# Reshaping a nanobody against a pneumococcal glycosyltransferase

Here is our target: MIEVSIIIPIYNAEKTIKNCVDSALKQNLESLEVILVNDGSNDSTAEILNQYDRNSRVKIFHQLNKGVSTARNKGLSHASGEYVFFSKFR

And here is the starting nanobody: EVQLVESGGGLVQPGGSLRLSCTASGMISNIKSMGWYRQAPGNQRELAATISSGGTPTYADSVKGRFTISRDKNTVYLQMNSLKPEDTAVYYCHLLVNVGVFLLRAYWGQGTQVTVSS

Folding the sequences together gives this model.
Amino acid sequence: MIEVSIIIPIYNAEKTIKNCVDSALKQNLESLEVILVNDGSNDSTAEILNQYDRNSRVKIFHQLNKGVSTARNKGLSHASGEYVFFSKFR
Amino acid sequence: EVQLVESGGGLVQPGGSLRLSCTASGMISNIKSMGWYRQAPGNQRELAATISSGGTPTYADSVKGRFTISRDKNTVYLQMNSLKPEDTAVYYCHLLVNVGVFLLRAYWGQGTQVTVSS
């Protein structure tokens, strides 16, 4: 049972996104999922995100660039946690 | 202590209509949205429709023009018209409340089966 869902909307974050995702995954929570929503990045962001495909606690979604609100809603539609946290950037 | 009470599901022929309702009981404040998600066998749960506290609806592309969401206080309704076999799913009532800055609490109903079949 997932207790917390962390939704991270992402756009053109090739330099920072690995540290961001790794930091979220280091949280010592019993039942955590991290939901990454790529909002149509045009740098190396998507390639970096796909490196997390093997992590069972990570869900990755890609969409056309439609803005942070659309990306958050995409993440919400796949979130199964009792509590949902929006990352305050990306 | 928040409870969601769903009703209105069932079996209907293609082209038919159903109306779902869901009432959130208890003392509820800071509602961000109410709505409906659905899950067909073998698929992930997906958004069907939500309505924000300000009355703004959001629909999945697959239901636009056929489904209408509305809300009266703590009750949300989903009018489902022109139903297709592809709409067959368990429909879950969903309540999302603000409980902190960037933090939400989700409540889910037990689900109601909608079956569209000849």
């Amino acid at each position: 049972m997932i207790e917390v869902s962390i939704i991270i909307p992402i756009y053109n974050a090739e330099k920072t996104i690995k540290n961001c995702v790794d930091s979220a995954l280091k949280q010592n929570l019993e039942s955590l999922e991290v939901i990454l929503v790529n909002d149509g990045s045009n740098d190396s962001t998507a390639e970096i995100l796909n490196q997390y495909d093997r992590n069972s606690r990570v869900k990755i979604f890609h969409q056309l660039n439609k803005g942070v609100s659309t990306a958050r809603n995409k993440g919400l539609s796949h979130a199964s946690g009792e509590y949902v946290f929006f990352s305050k950037f990306r | 202590e928040v409870q969601l009470v769903e009703s209105g599901g069932g079996l209907v022929q293609p082209g038919g209509s159903l109306r779902l309702s869901c009432t959130a009981s208890g003392m509820i404040s800071n509602i961000k949205s109410m709505g409906w998600y659905r899950q067909a066998p073998g698929n992930q749960r997906e958004l069907a429709a939500t309505i924000s506290s300000g009355g703004t609806p959001t629909y999945a592309d697959s239901v636009k023009g056929r489904f209408t969401i509305s809300r009266d206080k703590n009750t949300v309704y989903l009018q489902m018209n022109s139903l297709k076999p592809e709409d067959t799913a368990v429909y879950y009532c969903h309540l999302l409340v603000n409980v902190g800055v960037f933090l939400l609490r989700a409540y889910w109903g037990q689900g109601t089966q909608v079956t569209v079949s000849s």

The target sequence comes from a family 2 glycosyltransferase of Streptococcus pneumoniae and may represent a single domain. Our binder meets a strand running from Tyr83 to Phe86, the flanking loop residues Glu82 and Lys88, and a helix carrying Leu76 and Ser77. The binder's CDR3 loop lies along that strand, pairing backbone with backbone, while its Leu96 and framework Tyr37 rest on the helix. Numbering is sequential along each chain and follows no antibody scheme.

All the structures and outcomes here are computed, and none is measured. Each round makes one replacement in the incumbent, the best design so far, and is judged against it.

## Round 1: tryptophan in place of Arg105

This CDR3 replacement is predicted to be severely damaging. The arginine lies against the target's Glu82 and Tyr83 and forms a salt bridge with the glutamate. Tryptophan cannot supply that charge, but the variant has no reliable pose, so its contacts are unknown.

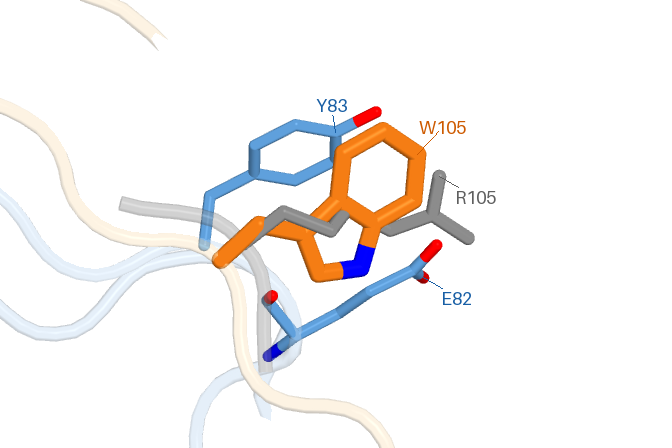
Tryptophan (orange) in place of Arg105 (gray), overlaid on the earlier pose beside target Glu82 and Tyr83 (blue). In every panel, a dashed line is a polar contact in that particular model; some don't hold up in repeat predictions, and the text doesn't count them.

## Round 2: phenylalanine in place of Arg105

Phenylalanine is also predicted to be very damaging, and again the binder's placement is uncertain. This smaller ring offers target Glu82 neither a charge nor a hydrogen bond, a plausible cost.

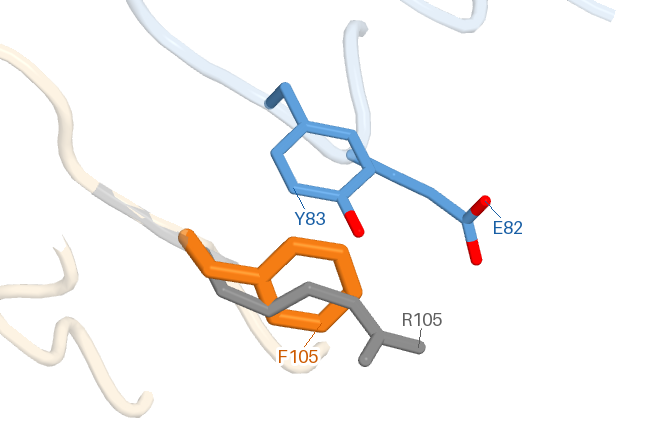
Phenylalanine in place of Arg105, with target Glu82 and Tyr83.

## Round 3: tyrosine in place of Arg105

The prediction for tyrosine is damaging, though less so. Its hydroxyl may suit the polar surroundings of target Glu82 somewhat better, but we have no trustworthy pose to check.

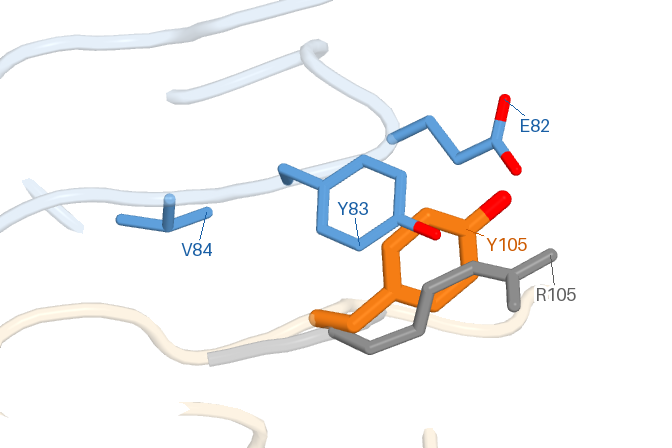
Tyrosine in place of Arg105, overlaid on the earlier pose with target Glu82, Tyr83 and Val84.

## Round 4: isoleucine in place of Leu96

Isoleucine is predicted to be damaging. Leu96, in CDR3, rests against Leu76 of the target helix, and the variant cannot be placed with confidence. Isoleucine has the same volume but branches nearer the backbone, so shape may be the issue.

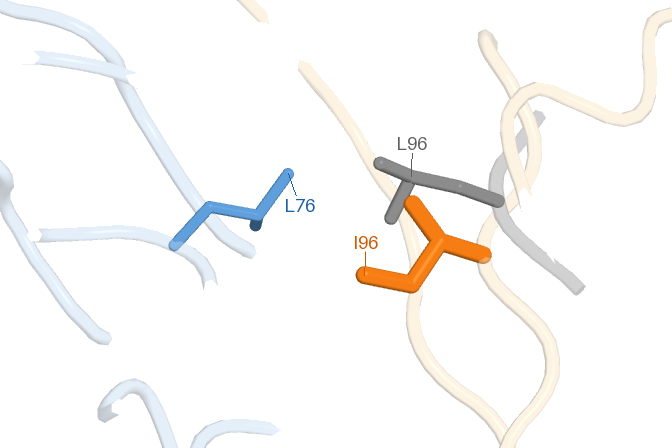
Isoleucine in place of Leu96, with target Leu76.

## Round 5: histidine in place of Arg105

Histidine is predicted to be tolerated, about level with the incumbent, which stays. The salt bridge goes, but the ring hydrogen-bonds to target Glu82 and Tyr83 while still lying against both. Elsewhere, binder Leu104 picks up packing with target Val84, and binder Trp108 with target Ser80. I infer that a well-placed polar group can stand in for the charge, in a way the larger rings cannot.

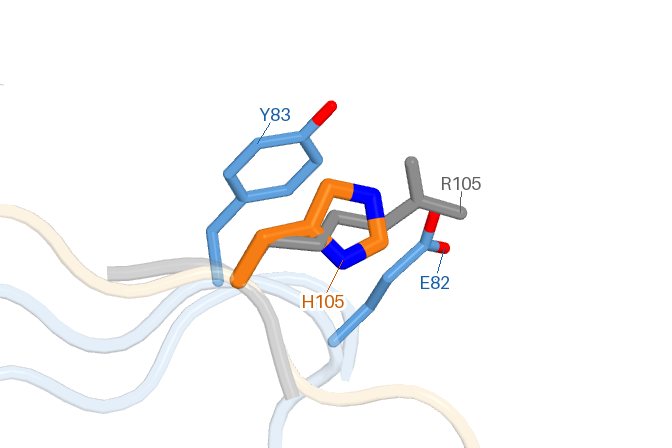
Histidine in place of Arg105, with target Glu82 and Tyr83.

## Round 6: serine in place of Ala106

This replacement is predicted to be strongly advantageous, and it gives us a new incumbent. Locally, alanine and serine make the same backbone hydrogen bond with target Glu82. The gains lie in the binder's framework, where Leu47 now meets target Asn73 and Asp61 forms a salt bridge with target Lys66. Perhaps this small polar residue in CDR3 helps the whole nanobody settle, although the contacts do not show how.

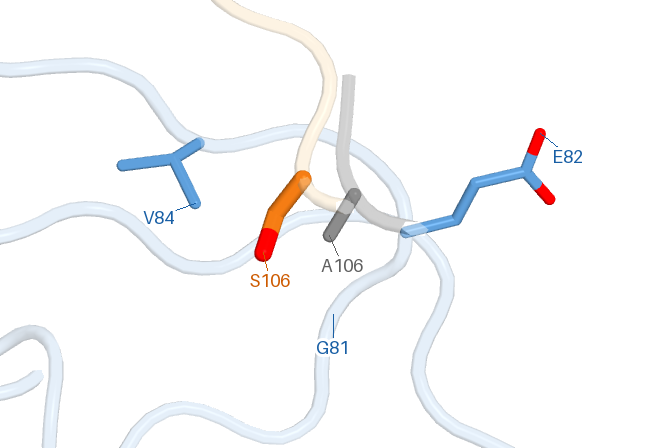
Serine in place of Ala106, with target Gly81, Glu82 and Val84.

## Round 7: tyrosine in place of Leu104

Tyrosine is predicted to be advantageous, and it joins Ser106 in the incumbent. Like leucine, it pairs its backbone with target Val84 and sets its side chain against target Phe86. With the partners unchanged, the benefit may come from a better fit between aromatic rings.

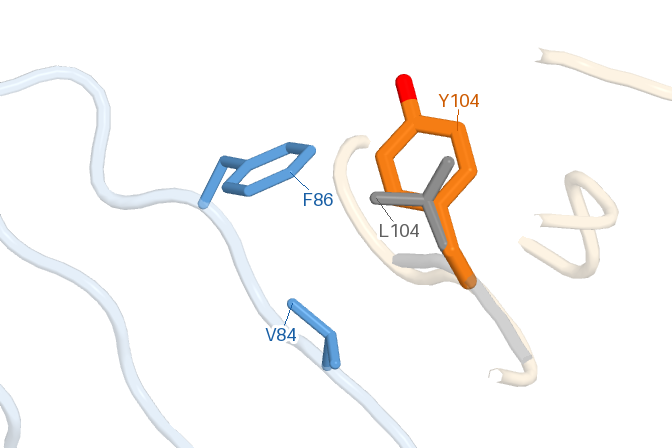
Tyrosine in place of Leu104, with target Val84 and Phe86.

## Round 8: arginine in place of Tyr104

Here the predicted effect is damaging. Arginine keeps the backbone bond to target Val84 and the contact with Phe86, and binder Leu103 even gains contact with target Tyr83. A flexible, charged chain probably covers that hydrophobic spot less well than tyrosine does.

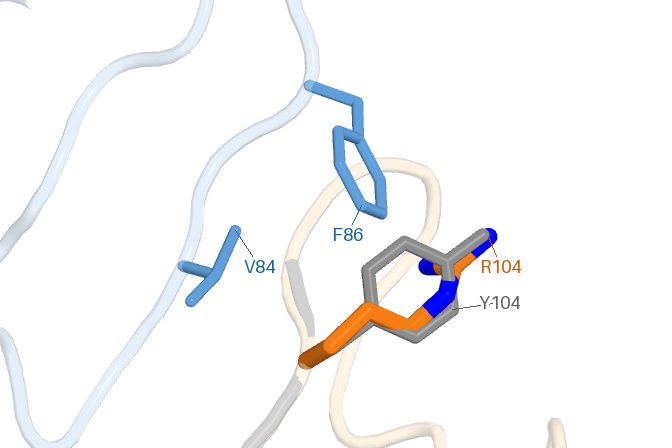
Arginine in place of Tyr104, with target Val84 and Phe86.

## Round 9: isoleucine in place of Leu96

On the current incumbent, isoleucine is predicted to be severely damaging. Leu96 now touches both Leu76 on the target's helix and Phe86 on its strand. Isoleucine reaches only Leu76, which suggests that spanning the two matters.

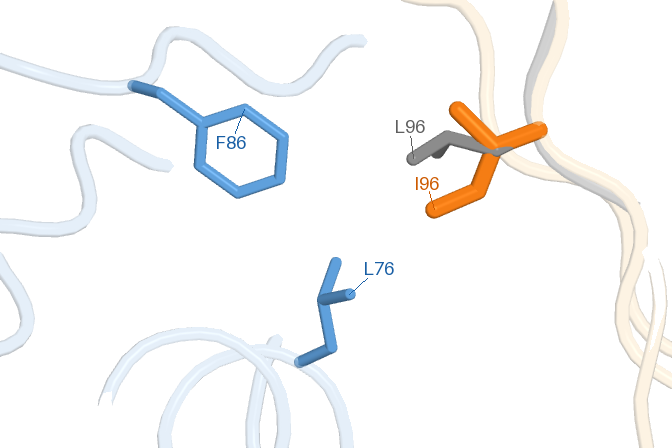
Isoleucine in place of Leu96, with target Leu76 and Phe86.

## Round 10: phenylalanine in place of Leu96

Phenylalanine, too, is predicted to be highly damaging. Yet it keeps target Leu76 and Phe86 and adds Val84, so spanning them is not enough. My reading is that this space suits leucine's shape, and a rigid ring crowds it.

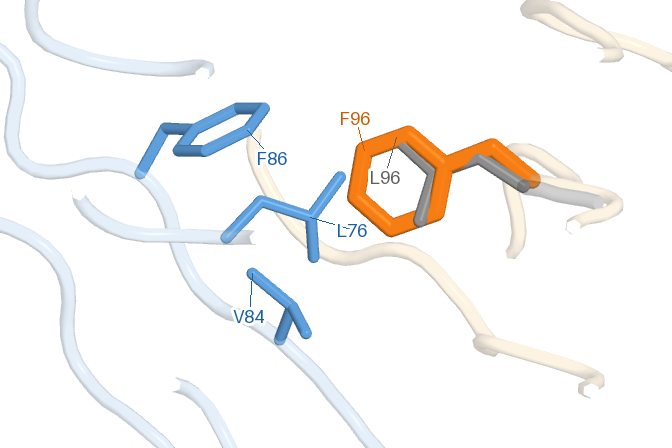
Phenylalanine in place of Leu96, with target Leu76, Val84 and Phe86.

## Round 11: valine in place of Leu103

Shortening this CDR3 side chain is predicted to be damaging. Both residues lie against target Phe85, so no lost partner explains the result. Valine may simply cover less of the ring.

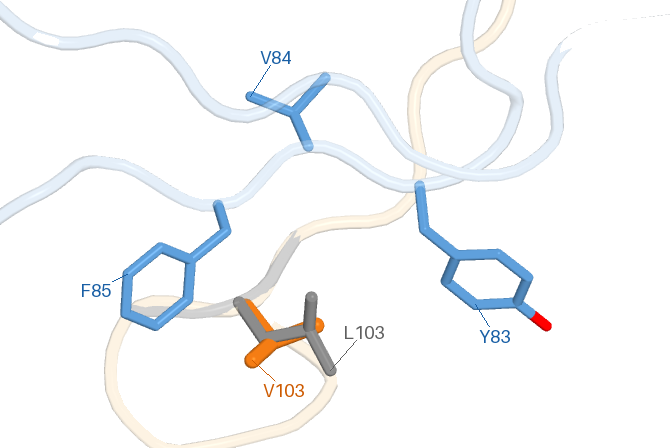
Valine in place of Leu103, with target Tyr83, Val84 and Phe85.

## Round 12: leucine in place of Phe102

Leucine is predicted to be tolerated, with no clear change, so we keep Phe102. Either CDR3 residue touches target Phe85 and Lys88 and makes a backbone hydrogen bond with Phe86. An aromatic ring appears to be optional here.

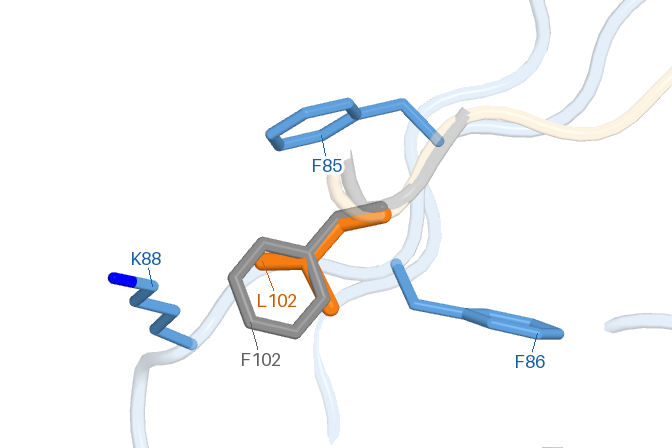
Leucine in place of Phe102, with target Phe85, Phe86 and Lys88.

## Round 13: tryptophan in place of Tyr104

The larger ring is predicted to be very damaging. It preserves the backbone bond to target Val84 and the packing on Phe86, but the neighbouring binder Leu103 trades target Phe85 for Tyr83. Extra bulk may be pushing the loop out of its preferred position.

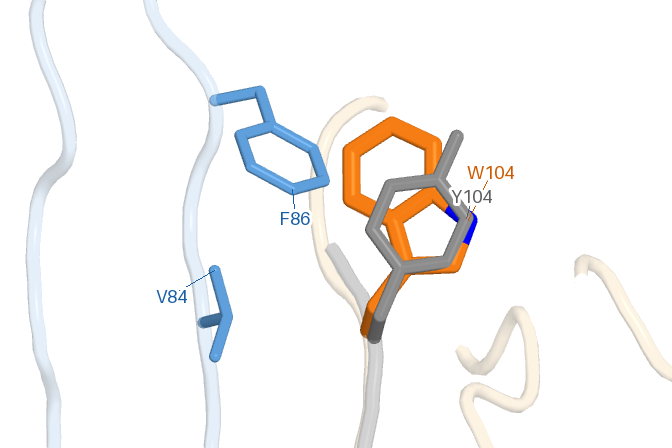
Tryptophan in place of Tyr104, with target Val84 and Phe86.

## Round 14: valine in place of Phe102

For valine, the outcome is predicted to be damaging. It retains target Phe85 and the backbone bond to Phe86 but no longer reaches Lys88. Since leucine is tolerated, valine may be too short, or branched too near the backbone.

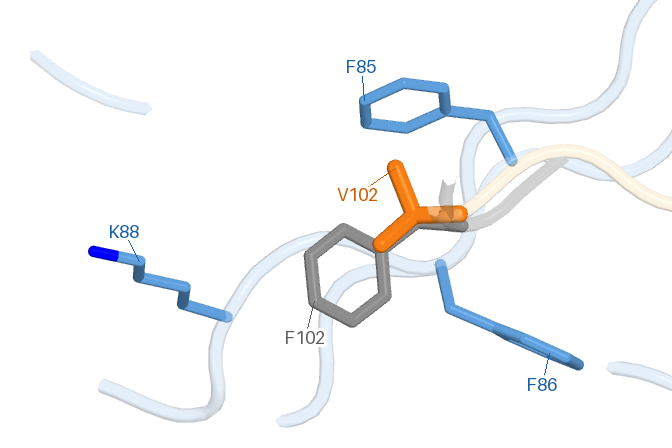
Valine in place of Phe102, with target Phe85, Phe86 and Lys88.

## Round 15: tyrosine in place of Ser106

This replacement is predicted to be severely damaging. Tyrosine touches target Leu76, Ala79, Gly81, Tyr83 and Val84, and hydrogen-bonds to the target backbone from Ala79 to Gly81. However, the backbone pairing with Glu82 disappears, as does a hydrogen bond from binder Arg45 to the backbone of target Ser77. The ring seems to wedge in at the expense of the existing fit.

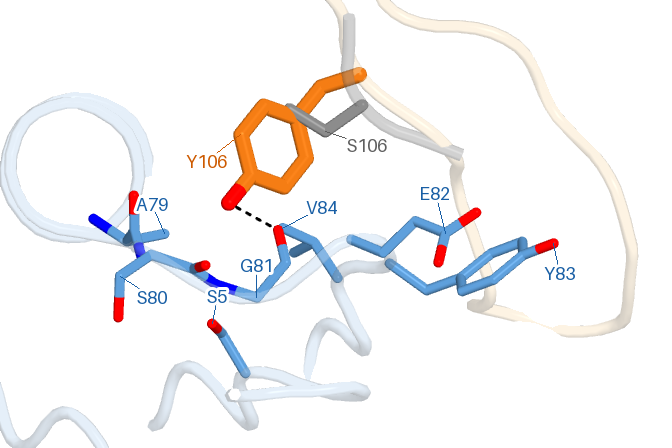
Tyrosine in place of Ser106, with the target stretch from Ala79 to Val84.

## Round 16: glutamine in place of Thr58

In CDR2, glutamine is predicted to be tolerated, making no real difference, and it is not carried forward. Threonine only grazes target Asn73, whereas glutamine hydrogen-bonds to it, and binder Tyr37 gains contact with target Leu76. A bond at the margin may do little more than replace one to water.

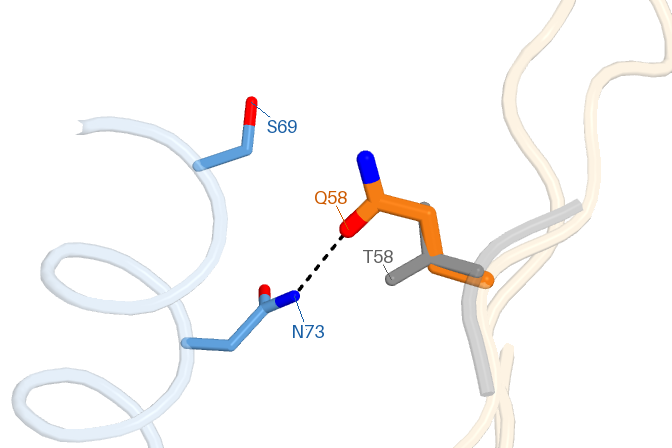
Glutamine in place of Thr58, with target Ser69 and Asn73.

## Round 17: tryptophan in place of Phe102

Tryptophan is predicted to be tolerated but essentially neutral, leaving the incumbent unchanged. It keeps target Phe85 and the backbone bond to Phe86, gives up Lys88, and packs against Phe86 as well. Losing Lys88 therefore need not hurt, and enough hydrophobic surface is the likelier requirement.

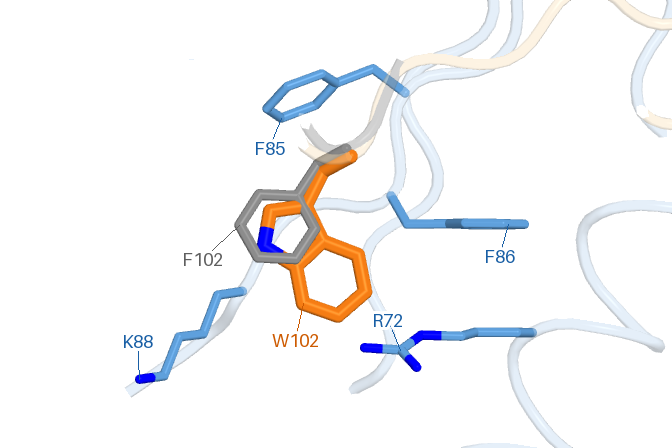
Tryptophan in place of Phe102, with target Arg72, Phe85, Phe86 and Lys88.

## The resulting design

The best design overall carries serine in place of Ala106 and tyrosine in place of Leu104: EVQLVESGGGLVQPGGSLRLSCTASGMISNIKSMGWYRQAPGNQRELAATISSGGTPTYADSVKGRFTISRDKNTVYLQMNSLKPEDTAVYYCHLLVNVGVFLYRSYWGQGTQVTVSS

It is predicted to be far better than the start, although confidence in its modelled interface is only moderate.

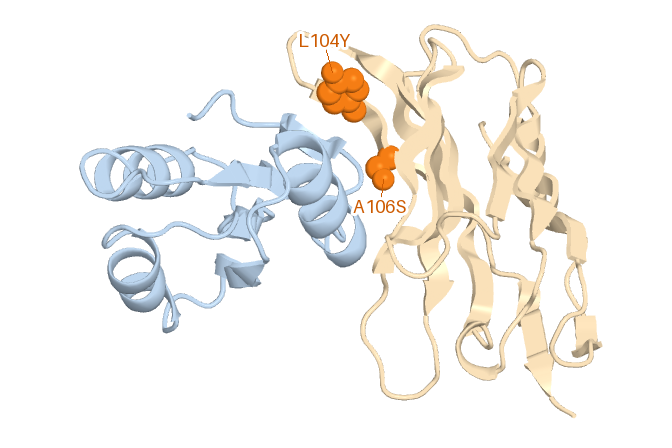
The final complex, with the target pale blue, the binder pale orange and the changed side chains as orange spheres.

## What this target wants from a binder

The predictions favor a CDR3 whose residues 102, 104 and 106 pair with the backbone of target Phe86, Val84 and Glu82. Around this, the binder's framework residues Tyr37, Gln44, Arg45 and Leu47 meet the target helix, and Asp61 pairs with target Lys66.

Among the binder side chains tried, the predictions prefer leucine at 96, between target Leu76 and Phe86, and leucine at 103, against Phe85. Position 102 accepts a sizeable hydrophobic residue, whether phenylalanine, leucine or tryptophan. Position 104 does best with tyrosine against target Phe86. At 105, arginine or histidine provides a polar partner for target Glu82, and 106 does best with a small serine.

The same predictions argue against isoleucine or phenylalanine at 96, valine at 102 or 103, arginine or tryptophan at 104, larger aromatic rings at 105, and tyrosine at 106. They favor side chains that preserve the fit of the loop over ones that merely add contacts.